# Fitting a nanobody to a Rhizorhabdus monooxygenase

How does a binder grip a surface where greasy side chains, charged groups and bare backbone lie side by side? Burying the first can mean stripping water from the others. That is the problem at this site on an antibiotic biosynthesis monooxygenase from Rhizorhabdus.

Target sequence: MVYVVAELSVRPGTEAEFEAVAAELMQEVRAREPEVQLYQFTKIRGRDGVYRVIERYASEAALEKHMAEPHLRAAMEKMGPLLAARPQLEKCDPVGVA

Starting nanobody: EVQLVESGGGLVQAGGSLRLFCAASGFDSDAWLMAWLRQAPGKRREWVALIDDDGDTYYADSVKDRFTISRDNAKNTVSLQMNSLKPEDTAIYFCARWADGGRLLWGQGTQVTVSS

Predicted structure:
């Protein structure tokens, strides 16, 4: 099981367009990628235009497959012009086992 | 002005190997993500391989274990080693990069033709 936390910052005034692309991407992931267990864009409270993407994959293979999906690549092409800064991604292992 | 220039394409027999190179001219920022894409005749452009600024790599299922993407951050270059080539790998290959500020850049492509 692999967790990913990403931070995305968008240019002022592009929030609505960014969120629309994010909504489409989340729908595609949920419809097409059953091994992606959690995939949610969230807004950071008190930091306008800054988002966290919270992700959980069943395996390393699921993450690798997700990174190659055409719908992810299409969303990245649409989001790229909206970004104010380099995306930051961190792969994380779970602490403990429930 | 920034240009990405691909090289290393050509004609190769099935089972053979090629190495593609992509260099950026006039560009001095670190790319956070670099990639290779390809477009076969009559098909949509598809992602082939990508590499992030930590050196983690991701591949399309169709090329996994045959292709290797590498980057040299000091030279701002990316390469694609293609082994065990198949006729299905015939395409125009494009390099792409996301630079700071989120801008997607890509080159004009290099032709790879794999004969049976």

Every structure here, and every gain, loss or tie, is computed rather than measured. Numbering runs sequentially along each chain, not by an antibody scheme. Mutations are always in the nanobody, and each mutant is built on and compared with the best design so far, the incumbent. The starting design has no reliable pose.

## Mutant 1

True or false: serine 29 to valine, leucine 33 to phenylalanine, alanine 99 to glycine and aspartate 100 to glycine make the nanobody a weaker binder.

Prediction: False, it binds more strongly and becomes the incumbent.

A pose emerges. In CDR1, Phe33 rests on the target's Pro87 and Leu89, nonpolar partners suited to an aromatic ring, while Val29 makes no lasting contact. The CDR3 glycines brush the target's Gly80 and Leu83. No single mutation can be credited.

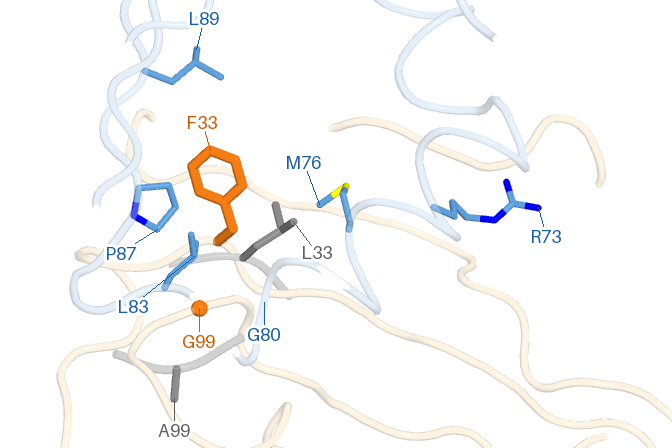
Leucine 33 to phenylalanine and alanine 99 to glycine near the target's Gly80, Leu83, Pro87 and Leu89, with old side chains gray, new ones orange and target residues blue. Throughout, dashed lines are the polar contacts of just the one model drawn; the text counts only contacts that most of the models share.

## Mutant 2

How would aspartate 28 to threonine, alanine 31 to glycine and aspartate 54 to asparagine change engagement with the target?

Prediction: They strengthen it, and all are kept.

In CDR2, Asp54 only grazed the target's Leu89 and Lys91; Asn54 hydrogen-bonds to the Leu89 backbone, as its neighbor Asp53 now does. Gly31 gives up packing on the target's Arg86, but the nanobody's Asp30 gains a backbone hydrogen bond to that arginine. These bonds may explain the gain. Position 28 stays uninvolved.

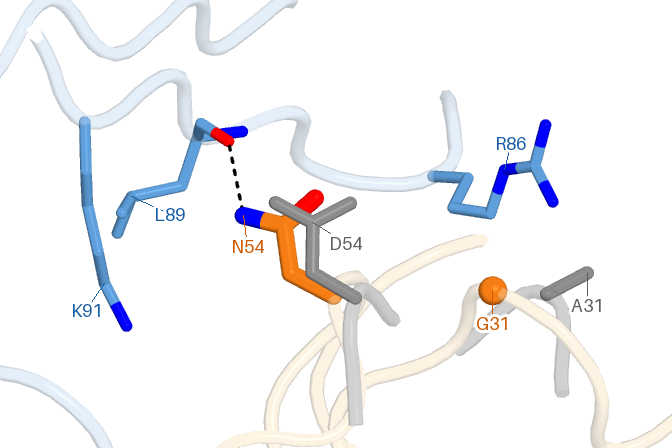
Aspartate 54 to asparagine and alanine 31 to glycine, with the target's Arg86, Leu89 and Lys91.

## Mutant 3

How would binding shift with aspartate 53 to glycine and threonine 57 to alanine?

Prediction: It would probably strengthen, giving a new incumbent.

Gly53 loses the aspartate's packing on the target's Gln88 and Leu89, along with its hydrogen bond. Position 57 has no steady contact either way. The contacts do not explain this gain.

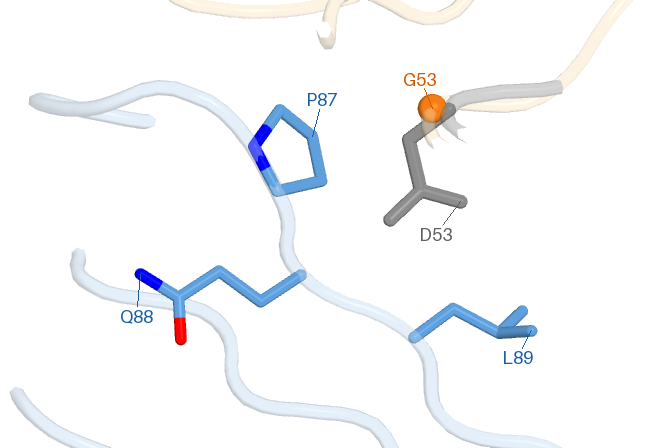
Aspartate 53 to glycine beside the target's Pro87, Gln88 and Leu89.

## Mutant 4

True or false: glycine 31 to alanine, phenylalanine 33 to glutamine, tryptophan 98 to phenylalanine and glycine 100 to aspartate weaken binding.

Prediction: True, it becomes far weaker.

No reliable pose remains. In the incumbent, Trp98 of CDR3 packs against the target's Leu8, Met76, Gly80, Leu83 and Pro87 and hydrogen-bonds to the Met76 backbone. Phenylalanine is smaller and cannot donate that bond. The Phe33 ring goes too, and Gly100's backbone bond to the target's Leu83 is at stake, so blame is hard to assign.

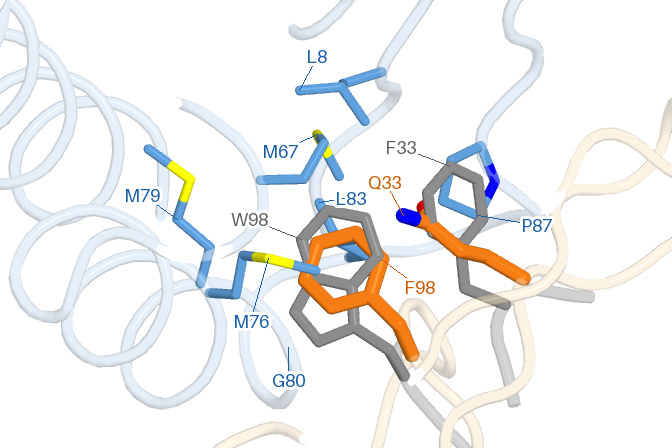
Tryptophan 98 to phenylalanine and phenylalanine 33 to glutamine, with the target's Leu8, Met76, Leu83 and Pro87.

## Mutant 5

How would aspartate 30 to glycine, asparagine 54 to glutamine and glycine 101 to serine change engagement?

Prediction: They leave it about the same, and the incumbent stays.

Gly30 keeps the bond to the target's Arg86, which needs only the nanobody's backbone. Gln54 preserves the bond to the target's Leu89 and adds packing there. Ser101, like the glycine, just skims the target's Leu83.

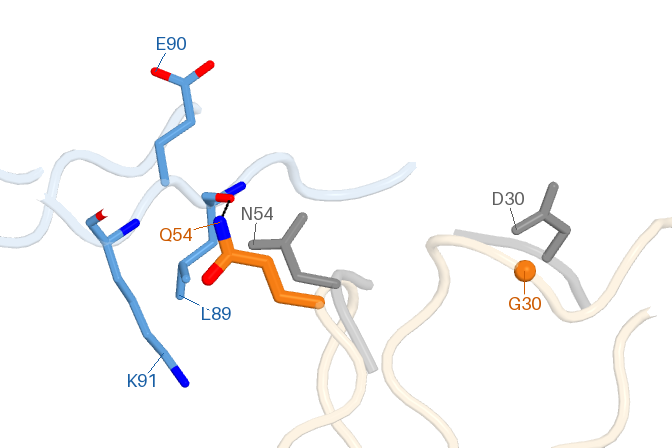
Asparagine 54 to glutamine and aspartate 30 to glycine, with the target's Leu89, Glu90 and Lys91.

## Mutant 6

How would binding shift with glycine 31 to alanine, asparagine 54 to aspartate, glycine 100 to aspartate and glycine 101 to threonine?

Prediction: It would likely weaken sharply.

Ala31 packs on the target's Arg86, and Asp54 trades its hydrogen bond for a salt bridge with the target's Lys91. But Asp100 loses the backbone bond to the target's Leu83, and Thr101 merely brushes its Pro81. Added bulk may keep CDR3 from settling closely.

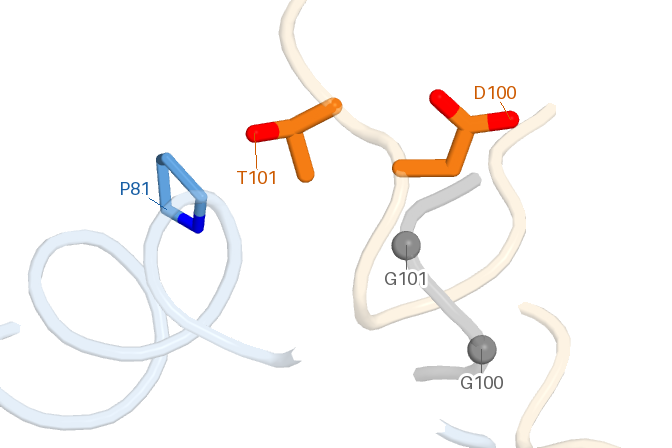
Glycine 100 to aspartate and glycine 101 to threonine near the target's Pro81, with the old binder laid onto the new pose.

## Mutant 7

True or false: glycine 31 to aspartate and phenylalanine 33 to tyrosine weaken binding.

Prediction: True, and by a wide margin.

Asp31 packs on the target's Arg86, and Tyr33 keeps the ring's contacts while reaching the target's Met76. However, Asp30 loses its bond to Arg86, and framework Trp47 leaves the target's Ala68. A side chain at 31 may disturb the loop, or the tyrosine hydroxyl may suit its greasy surroundings poorly.

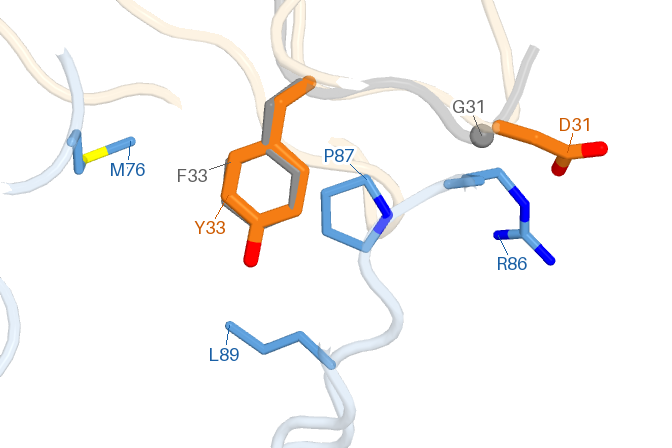
Phenylalanine 33 to tyrosine and glycine 31 to aspartate, with the target's Met76, Arg86, Pro87 and Leu89.

## Mutant 8

How would aspartate 56 to tyrosine and tryptophan 98 to phenylalanine change engagement?

Prediction: They weaken it greatly.

The model finds no dependable pose. Tyrosine cannot replace the salt bridge from Asp56, in CDR2, to the target's Lys91, and phenylalanine again lacks tryptophan's breadth and ring NH. Either loss could be responsible.

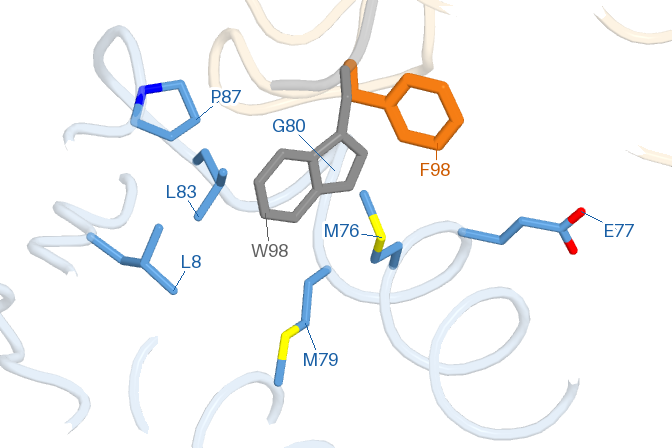
Tryptophan 98 to phenylalanine among the target's Leu8, Met76, Gly80 and Leu83, with the mutant laid onto the earlier pose.

## Mutant 9

How would binding shift with glycine 31 to alanine and glycine 101 to aspartate?

Prediction: It would likely become much weaker.

The nanobody docks differently. Ala31 loses glycine's light touch on the target's Arg86 and Pro87, and position 101 moves from the target's Leu83 to its Pro81. Serine was tolerated at 101, so aspartate's charge or the methyl at 31 may be the trouble.

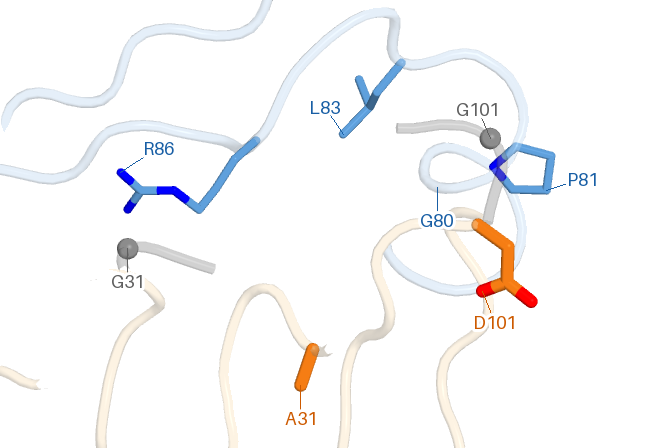
Glycine 101 to aspartate and glycine 31 to alanine, with the target's Gly80, Pro81, Leu83 and Arg86.

## Mutant 10

True or false: aspartate 30 to threonine and phenylalanine 33 to serine weaken binding.

Prediction: True, it falls steeply.

In an altered pose, Thr30 has no steady partner, and Ser33 hydrogen-bonds to the target's Lys78 instead of covering its Pro87 and Leu89. Since position 30 accepted glycine, the missing ring is the likelier cause.

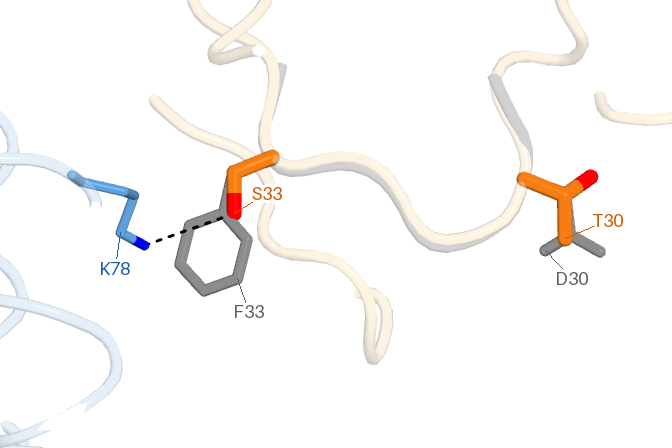
Phenylalanine 33 to serine and aspartate 30 to threonine, with the target's Lys78 and the old binder laid onto the new pose.

## Mutant 11

How would glycine 31 to alanine, phenylalanine 33 to methionine, tryptophan 98 to phenylalanine and glycine 100 to aspartate change engagement?

Prediction: They weaken it severely.

This is mutant 4 with methionine at 33, and it also lacks a credible pose. A greasy replacement for the ring on the target's Pro87 and Leu89 does not rescue the combination.

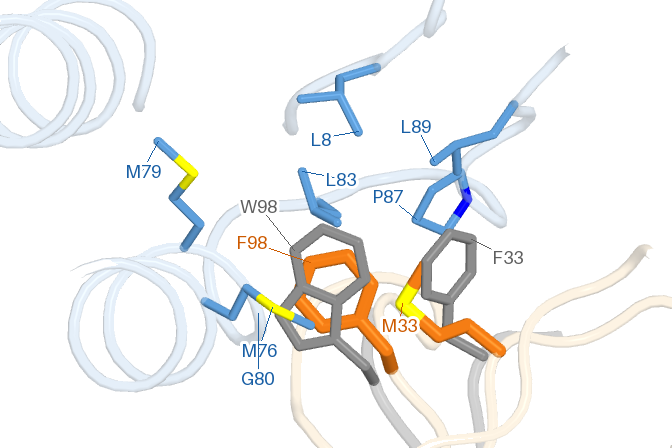
Tryptophan 98 to phenylalanine and phenylalanine 33 to methionine, with the target's Leu8, Met76, Pro87 and Leu89.

## Mutant 12

How would binding shift with aspartate 52 to glutamate, tryptophan 98 to histidine, glycine 99 to glutamate and glycine 100 to leucine?

Prediction: It would likely drop a long way.

No convincing pose survives. Histidine can donate a hydrogen bond but offers less nonpolar surface than tryptophan. Glu99 and Leu100 may crowd the target's Leu83, where glycines sat. Asp52 had only grazed the target's Leu89 and Lys91.

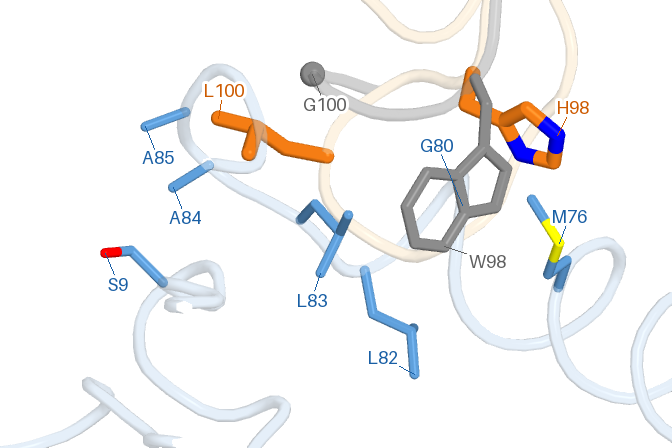
Tryptophan 98 to histidine and glycine 100 to leucine near the target's Met76, Gly80 and Leu83, with the mutant laid onto the earlier pose.

## Mutant 13

True or false: glycine 31 to alanine and tryptophan 98 to aspartate weaken binding.

Prediction: True, it becomes far weaker.

Again the pose is uncertain. A short carboxylate is a poor match for the hydrophobic patch around the target's Met76 and Leu83, though Ala31 may share the blame.

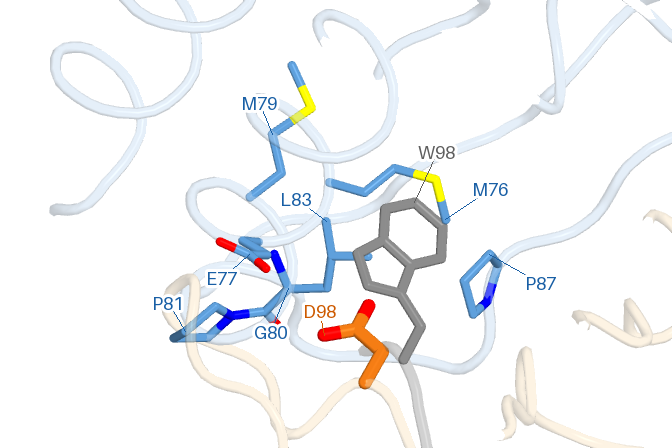
Tryptophan 98 to aspartate by the target's Met76, Leu83 and Pro87, with the mutant laid onto the earlier pose.

## Mutant 14

How would aspartate 30 to glycine, phenylalanine 33 to tyrosine and aspartate 56 to glutamate change engagement?

Prediction: They weaken it substantially.

Each new residue keeps its predecessor's contacts, but others suffer. The nanobody's Trp32 leaves the target's Ala85, and its Tyr58 loses packing on the target's Glu64 and a hydrogen bond to Lys91. The added hydroxyl or longer acid may nudge the interface out of register.

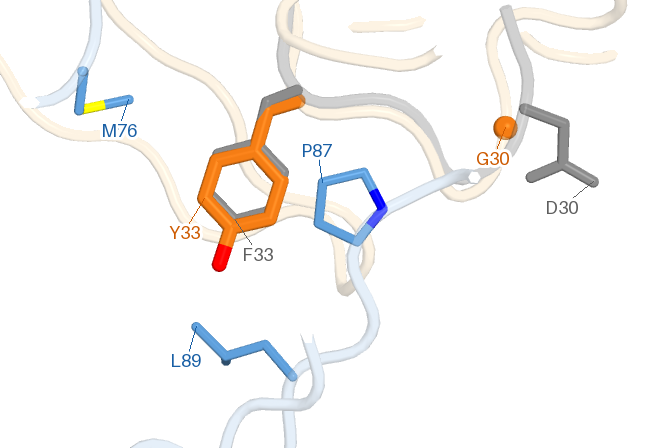
Phenylalanine 33 to tyrosine and aspartate 30 to glycine, with the target's Met76, Pro87 and Leu89.

## Mutant 15

How would binding shift with aspartate 30 to proline, glycine 31 to alanine, tyrosine 58 to tryptophan and tryptophan 98 to lysine?

Prediction: It would likely be far weaker.

The model cannot place this mutant reliably. Proline constrains the backbone that bonded to the target's Arg86, Trp58 lacks the hydroxyl available to the target's Lys91, and Lys98 brings charge to a greasy patch. Any could contribute.

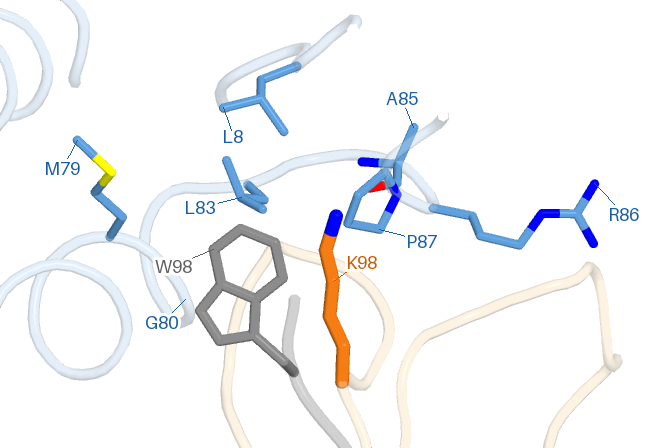
Tryptophan 98 to lysine near the target's Leu8, Leu83 and Pro87, with the mutant laid onto the earlier pose.

## Mutant 16

True or false: asparagine 54 to glycine and leucine 104 to isoleucine weaken binding.

Prediction: False, binding strengthens, and both are kept.

Leu104 had no steady contact, whereas Ile104 packs on the target's helix at Glu77, Gly80 and Pro81. Nearby, Gly101 and Gly102 gain backbone bonds to the target's Ala84 and Leu83, and Leu50 meets the target's Arg73. Together these seem to outweigh losing the bond from position 54 to the target's Leu89 and Trp32's packing on its Ala85.

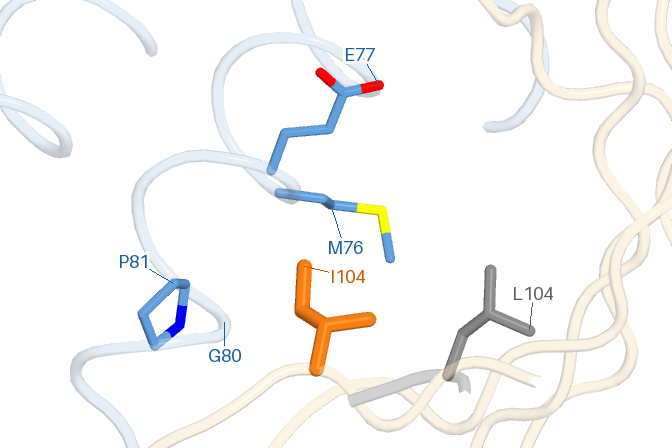
Leucine 104 to isoleucine beside the target's Glu77, Gly80 and Pro81, with the old binder laid onto the new pose.

## What this target wants

The best design is mutant 16, which carries forward mutants 1, 2 and 3. It has a confidently modelled interface and is predicted to bind far better than the start.

Final nanobody: EVQLVESGGGLVQAGGSLRLFCAASGFTVDGWFMAWLRQAPGKRREWVALIDGGGDAYYADSVKDRFTISRDNAKNTVSLQMNSLKPEDTAIYFCARWGGGGRILWGQGTQVTVSS

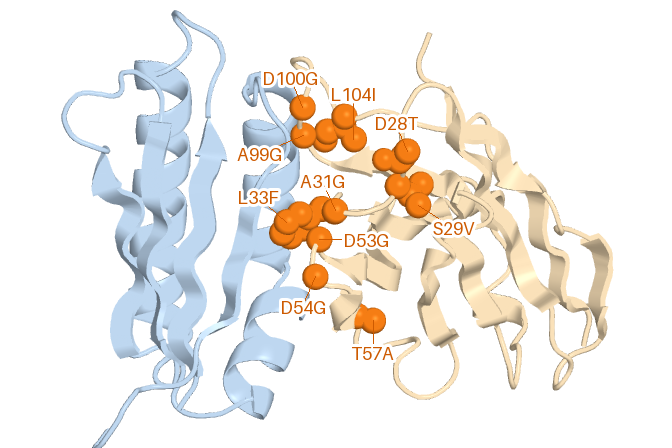
The whole final complex, with the target pale blue, the binder pale orange and side chains that differ from the start as orange spheres.

The predictions favor a hydrophobic center: Trp98 on the patch formed by the target's Leu8, Met76, Leu83 and Pro87, Phe33 on its Pro87 and Leu89, Trp32 on its Arg86 and Pro87, and Ile104 against its helix. Glycines in CDR3 appear to let the backbone pair with the target's Leu83 and Ala84, while position 30 bonds through its backbone to the target's Arg86.

Around that center, they favor complementary polar groups. Asp52, Asp56 and Tyr58 meet the target's Lys91, and framework Lys64 pairs with the target's Glu64. Trp47 and Leu50 add packing on the target's Arg73. Positions 53 and 54 can do without side chains.

The predictions disfavor replacing Trp98, Phe33 or Asp56, adding a side chain at 31, and putting bulk or charge at 99 to 101. These mutations always come with others, so each warning is an inference.